Side-chain swaps in a minibinder against a group II intron maturase domain

The target was the group II intron maturase-specific domain-containing protein of Intestinibaculum porci: MIERRDFMTSLKWFFLRKRAVACTLADTITKVNQILRGWMHYFRIGMMKSFLIELRMWLRHKIRVIILKMWKRPKTIFRHLTYLNKIMHCHFSFEDIFKVVHSRLGWYRKATGNVVNFILSPKFLEKDKGDCPGLVNPLSYYLDKLCIM

The starting binder, a 92-residue miniprotein, was the first reference: DEAKELMLQTGIMLALYLRLPSRRAAGASPEDIARLQSKIRKAADSGSVAVWLQALEEDDADAADDDDDDDEAEDAESDRRMLSKFIRHLES

Structure prediction before any mutation:
Amino acid sequence: MIERRDFMTSLKWFFLRKRAVACTLADTITKVNQILRGWMHYFRIGMMKSFLIELRMWLRHKIRVIILKMWKRPKTIFRHLTYLNKIMHCHFSFEDIFKVVHSRLGWYRKATGNVVNFILSPKFLEKDKGDCPGLVNPLSYYLDKLCIM
Amino acid sequence: DEAKELMLQTGIMLALYLRLPSRRAAGASPEDIARLQSKIRKAADSGSVAVWLQALEEDDADAADDDDDDDEAEDAESDRRMLSKFIRHLES
Repeated sequence: MIERRDFMTSLKWFFLRKRAVACTLADTITKVNQILRGWMHYFRIGMMKSFLIELRMWLRHKIRVIILKMWKRPKTIFRHLTYLNKIMHCHFSFEDIFKVVHSRLGWYRKATGNVVNFILSPKFLEKDKGDCPGLVNPLSYYLDKLCIM
Repeated sequence: DEAKELMLQTGIMLALYLRLPSRRAAGASPEDIARLQSKIRKAADSGSVAVWLQALEEDDADAADDDDDDDEAEDAESDRRMLSKFIRHLES
């Protein structure tokens, strides 16, 4: 398919020309969204719903790990999680958040726990935040294209 | 089959590309970042699933030699699980 080859050529130029040196989280999400939108546009006929569910879960986890690493220090992580807990109405206690933040768990395991998953929720990650776009939900995108509920 | 190869290349590319901001946030040296960028560029230029897989395997091996390997090993395992699921969906 000429369209599929053109898509891969665009991704090749994208990686070779512009953002291979250094990426902010905003740049990363922008690039991921471009890949996902192009991917879903070209491959939607052969894609299964269960795969798109798994893909979105994996993507969310990767982004949560990046966010925790960017916050870096336990004090900073605690401050951000307690603020988001309040405005996203997650209802974790300060003790629940403190335990995760100050645990000996690595970044991956912190990001798989309920506290981080519910506070850095799908809704939060999908929301545009000024200069940082929200992460595209591939399942929603797929279903919207088909107009099926 | 060309559609399957494009999807595999894209899946591996997503996995490796997402490691860049993760490692930068964790304080990886500019040399380590450049090494990963070079693997991604080489694989992207090739257009070959085999070269993308080699880049992933080389990066996984590099992570296994590090003293902070628990976190990176878990990330690499998560990537391998996702790619395995991806392959199974493509083979159906």

Every structure and every effect on binding described here came from computation, not experiment.

The first round tried M82->D, and the thing to know is that it greatly weakened the predicted interaction. The methionine, on binder helix 4, had lain against target F51, E54, L55 and W58, whereas aspartate reached only W58. A short, charged side chain probably suited this oily patch poorly, especially beside the like charge of E54. The swap was dropped.

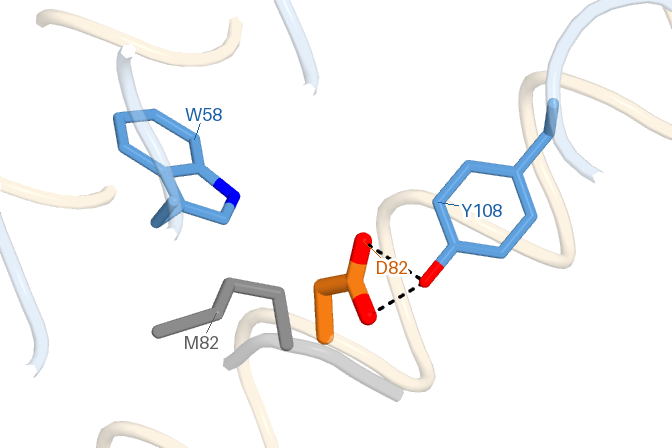
M82->D near target W58 and Y108, with the old binder laid onto the new pose (old side chain gray, new one orange, target residues blue). Throughout, dashed lines are the polar contacts of just the one model drawn; the description keeps to bonds found in a majority of the models.

Round two combined R24->D, D71->R, E74->H and D75->I, which, from what the model said, likely diminished binding severely. No reliable bound arrangement emerged. In the reference, binder R24 had hydrogen-bonded to the backbone of target C23, D71 to the backbone of target W107 and Y108, and E74 had paired with target R109. Losing these polar links together may have been too much, though no single swap could be blamed. None was kept.

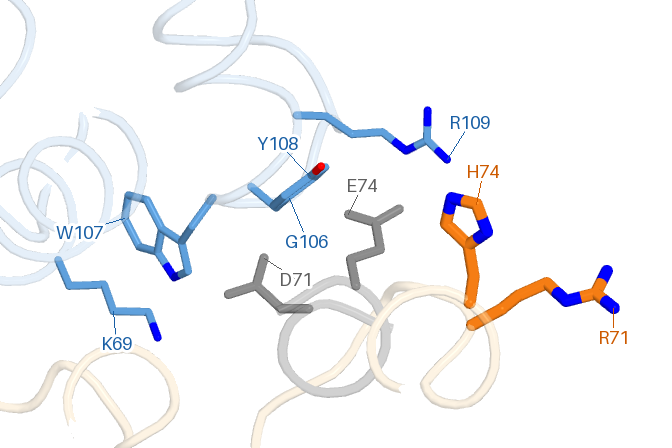
D71->R and E74->H laid onto the earlier pose, near target K69 and G106 to R109.

In round three, L14->Q, L18->F and M82->N were a large predicted loss for binding. Again the binder's placement was uncertain. The original three side chains had surrounded target W58, with binder L14 also meeting target I35 and W39, and L18 meeting target V32 and K62. Two polar amides and a bulkier ring plausibly disrupted this hydrophobic cluster, and the set was discarded.

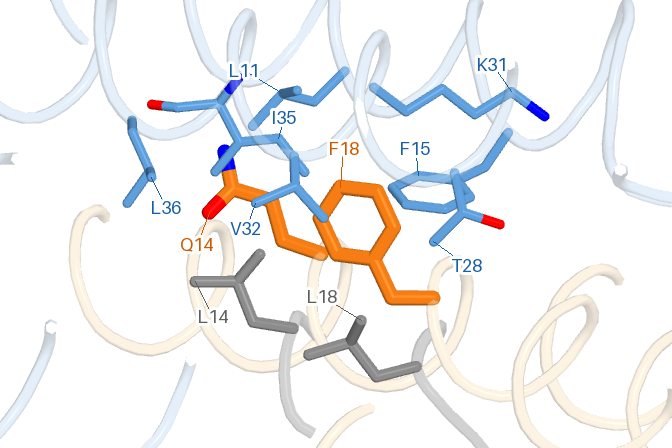
L18->F and L14->Q laid onto the earlier pose, near target T28, K31, V32, I35 and L36.

After E74->D in round four, the binder showed about the same predicted affinity as the reference. The shorter acid still touched target Y108 but lost the salt bridge to R109, suggesting that this charge pair contributed little. The reference stood.

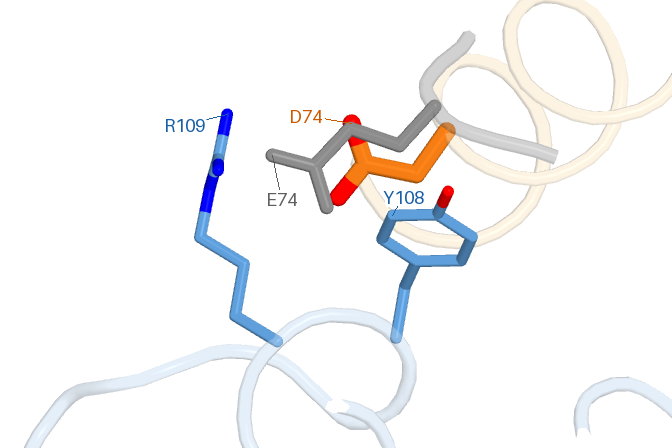
E74->D beside target Y108 and R109.

The E74->W variant of round five was predicted to bind about as well as the reference. Tryptophan rested against target Y108 and R109 without a salt bridge. Since both a small acid and a large aromatic were tolerated, the position appeared permissive. Glutamate stayed.

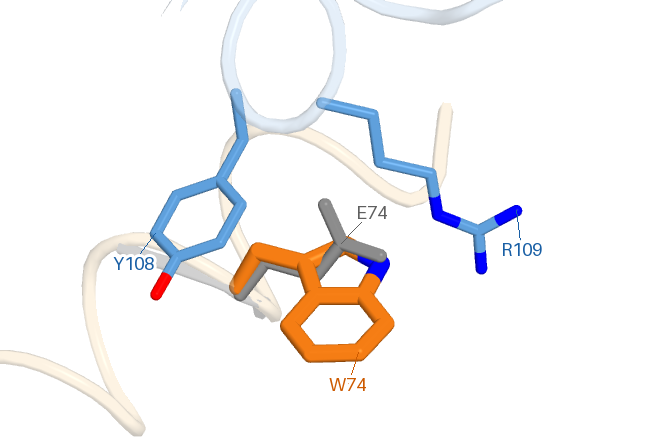
E74->W beside target Y108 and R109.

Round six brought A25->Q, R41->W and H89->V, which left the modelled interaction essentially alone. Binder residue 25 still met target K69 and M70, and residue 89 still met target F51. The tryptophan on helix 2 kept target L16 and added R19, a new contact that brought the set no net benefit. The swaps were not adopted.

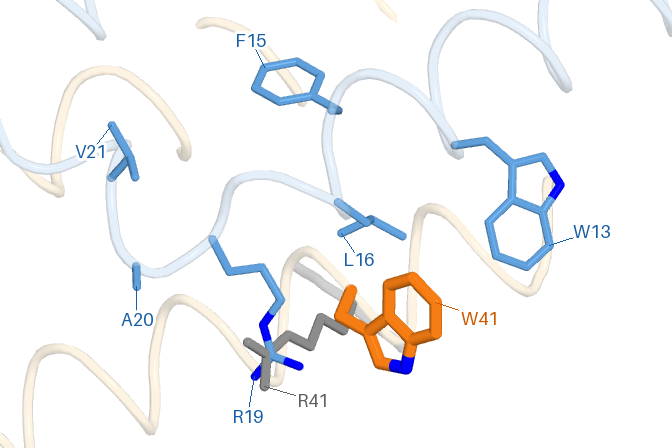
R41->W near target F15, L16, R19 and A20.

According to the model, round seven's L14->V, L18->V, D75->I and H89->F likely had little effect on binding. The valines reached less far, with binder residue 14 losing target W39 and residue 18 losing target V32 and W58. Meanwhile the phenylalanine spread across target F43, M47, M48 and F51. Gains may have offset losses, or staying hydrophobic may have sufficed. The reference was retained.

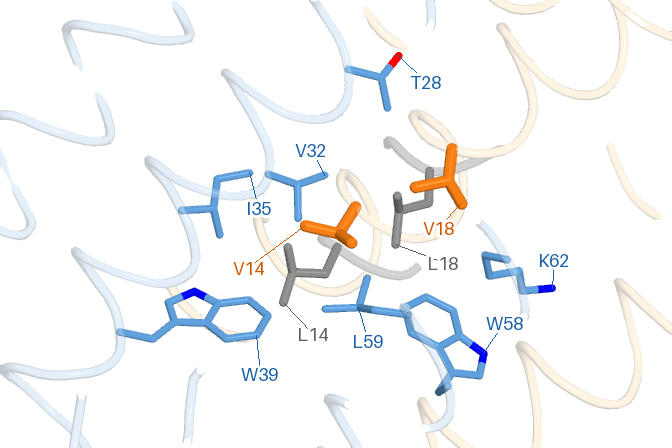
L18->V and L14->V near target V32, I35, W39, W58 and K62.

In round eight, M7->R, L14->A and K85->L were a predicted loss for binding. Arginine preserved the contacts with target W39 and F43, though it brought a charge to an aromatic surface. Alanine made no lasting contact, and binder residue 85 gave up its salt bridge to target E54. Position 14 may have needed at least a valine's bulk, but the other swaps could equally have been responsible. All were dropped.

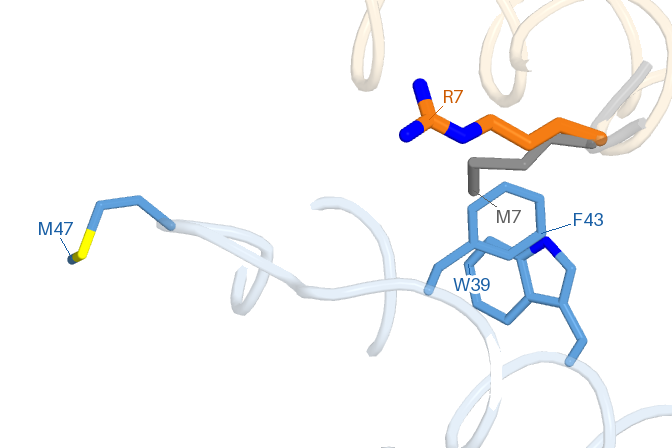
M7->R near target W39, F43 and M47.

After I40->E, R41->Y, D71->L and F86->H in round nine, predicted affinity fell far below the reference. The model could not place the binder with confidence. Binder I40 had covered target F15, and F86 had met target W39 and F51, so polar replacements were plausibly costly. Leucine also lacked the carboxylate with which binder D71 had bonded to the target backbone. Nothing was carried forward.

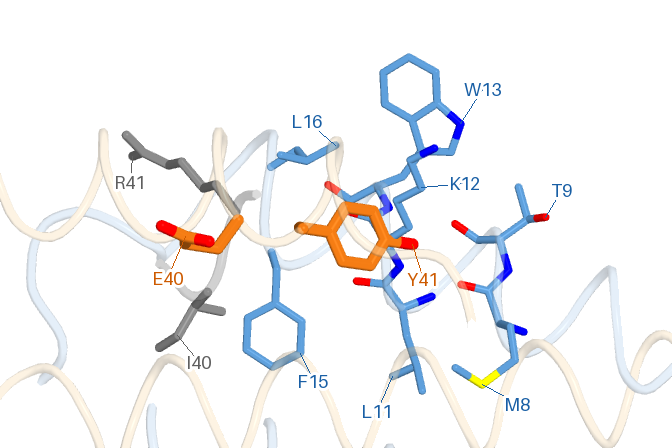
R41->Y and I40->E laid onto the earlier pose, near target K12, F15 and L16.

The G11->L variant of round ten was predicted to bind the target better. Glycine, on binder helix 1, had only grazed target W39, whereas leucine settled against both W39 and F51. It probably filled an empty space beside these rings, and leucine also favors a helix more than glycine does. This variant became the reference.

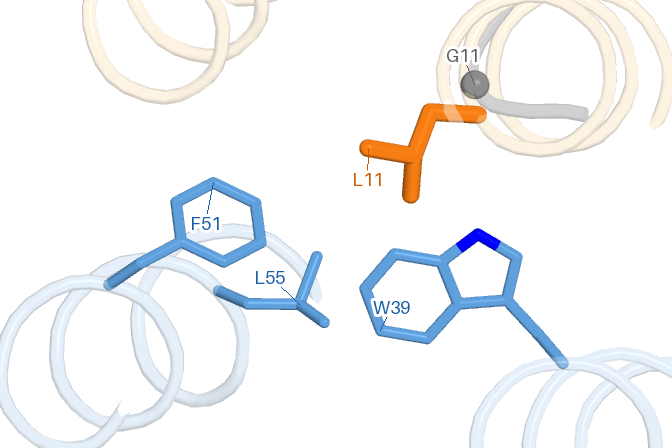
G11->L near target W39, F51 and L55.

Round eleven joined L6->F, Q37->E and M82->L, and together they strengthened the predicted interaction. The phenylalanine met target F7 and Y42 as well as M8, while the glutamate only brushed target A20 and V21. Leucine held target F51, L55 and W58 and also touched E54, preserving the nonpolar packing that aspartate had lost. The new aromatic contacts were a plausible source of the gain, though not an isolated one. All three swaps entered the reference.

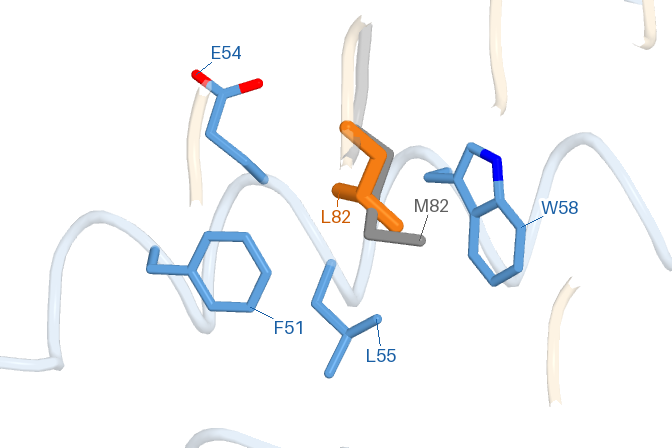
M82->L near target F51, E54, L55 and W58.

By the model's account, Y17->F in round twelve likely made little difference to binding. The ring stayed against target F15 and K31 and exchanged F14 for A22, so the hydroxyl appeared dispensable. Tyrosine was retained.

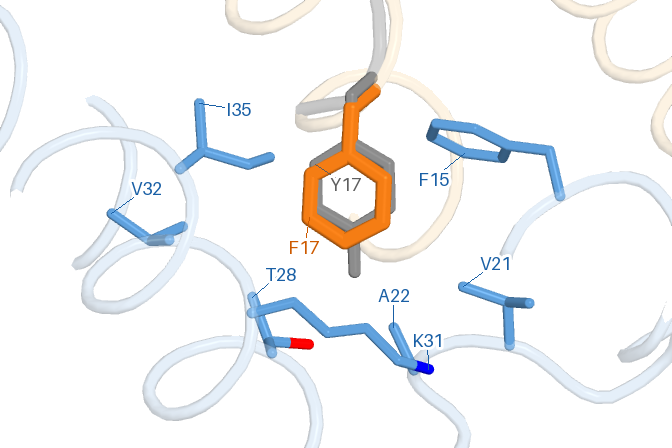
Y17->F near target F15, A22, T28 and K31.

In round thirteen, Q9->R, A15->I, P21->I and A64->E were a predicted gain for binding. Binder I15 offered target W58 a larger nonpolar side chain, and binder I21 added target C23 to its contacts with T28 and I66. Removing proline may also have steadied helix 1. Binder R9 only skimmed target M8 and E64 made no lasting contact, so the isoleucines seemed the likelier contributors. All four were carried into the new reference.

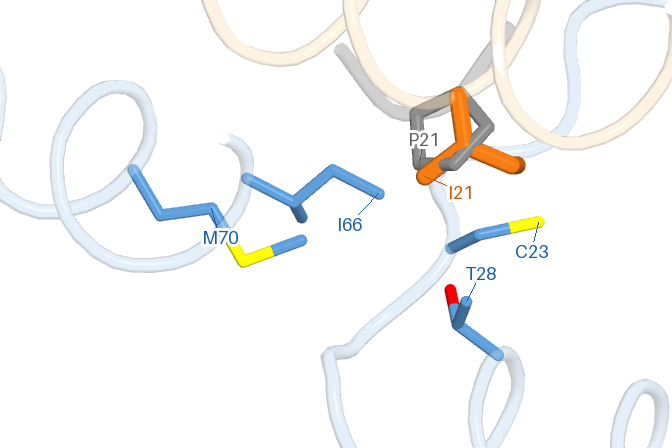
P21->I near target C23, T28, I66 and M70.

After I15->M, Y17->S, S78->L and H89->L in round fourteen, predicted affinity was on a par with the reference. Methionine kept target W58, binder L78 made only glancing contact, and L89 lay on target M48 and F51. Serine lost the tyrosine's hold on target F14, F15 and K31, so that ring was either inessential or compensated for. The reference was unchanged.

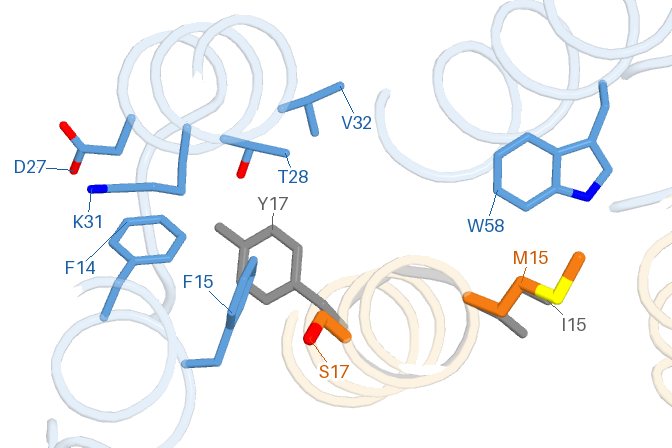
Y17->S and I15->M with target F14, F15, K31 and W58.

The T10->V variant of round fifteen bound about as well in the model. Valine, similar to threonine in shape, kept target W39 and added F7. The hydroxyl evidently offered no clear advantage over a methyl group, and the swap was not adopted.

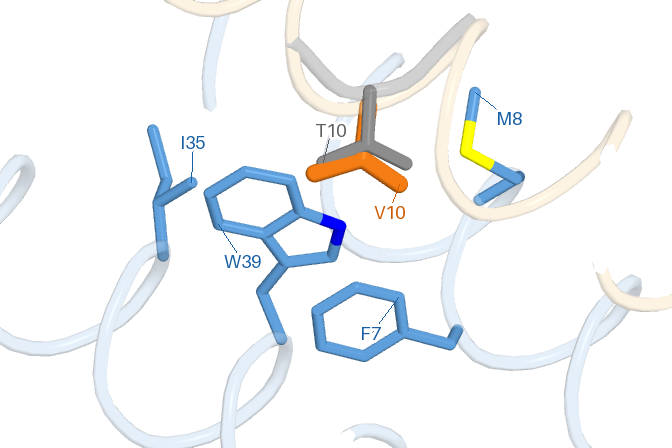
T10->V near target F7, M8, I35 and W39.

Round sixteen tried Y17->R, R24->I, E77->A and H89->F, which weakened the predicted interaction. Arginine traded the ring's packing for a hydrogen bond to target T28. Binder I24 met target V21, A77 made no lasting contact, and F89 met target F43, M47 and M48. Elsewhere, binder F6 lost target F7, M8 and Y42. Because serine had been tolerated at position 17, a positive charge near target K31 was a likelier problem than the missing ring, though this remained a guess. The set was dropped.

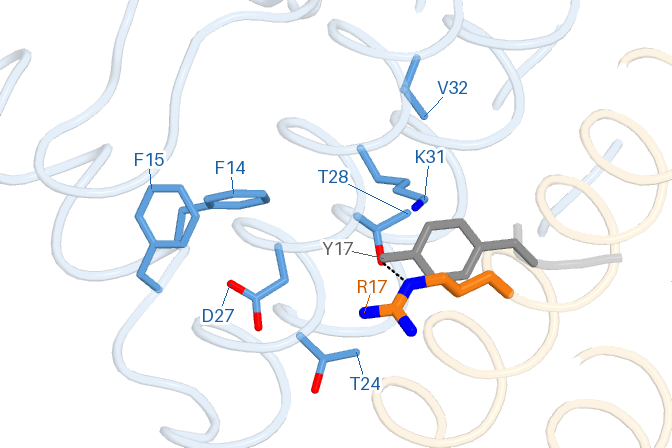
Y17->R near target F14, F15, T28 and K31.

The best design was the reference from round thirteen, predicted to bind far better than the start, with a confidently modelled interface. It carried L6->F, Q9->R, G11->L, A15->I, P21->I, Q37->E, A64->E and M82->L.

Its sequence was: DEAKEFMLRTLIMLILYLRLISRRAAGASPEDIARLESKIRKAADSGSVAVWLQALEEDDADAEDDDDDDDEAEDAESDRRLLSKFIRHLES

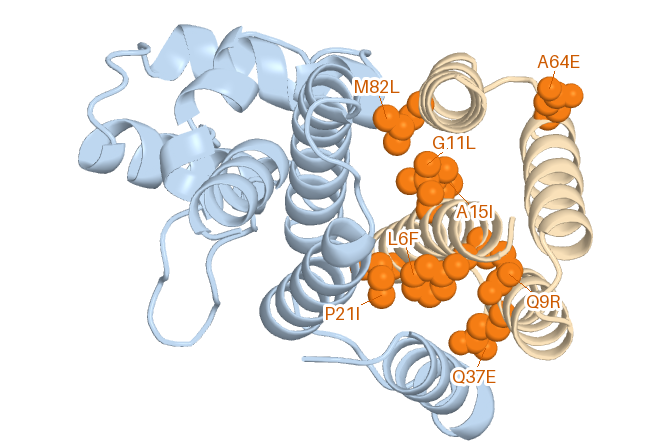
The final complex, with the target pale blue, the binder pale orange and side chains that differ from the start as orange spheres.

The predictions favored nonpolar coverage of the target surface around W39, F51, L55 and W58, supplied by binder M7, L11, L14, I15, L18, L82 and F86. The clearest single-swap evidence supported leucine over glycine at binder position 11 and argued against aspartate at 82. An aromatic at binder position 6, facing target F7 and Y42, and an isoleucine at 21, facing target T28 and I66, were favored only as parts of larger sets.

Around that core, the best model retained polar links from binder D71 to the target's 106–109 backbone, from D79 to target W58 and K62, and from K85 to target E54. Replacing D71 or K85 always accompanied a predicted loss, although neither was tested alone. Binder positions 10, 74 and 89 tolerated alternatives, as did 17, with arginine there in doubt. Above all, the predictions favored filling gaps beside the target's aromatic rings and avoiding charged, polar or very small side chains in the hydrophobic core.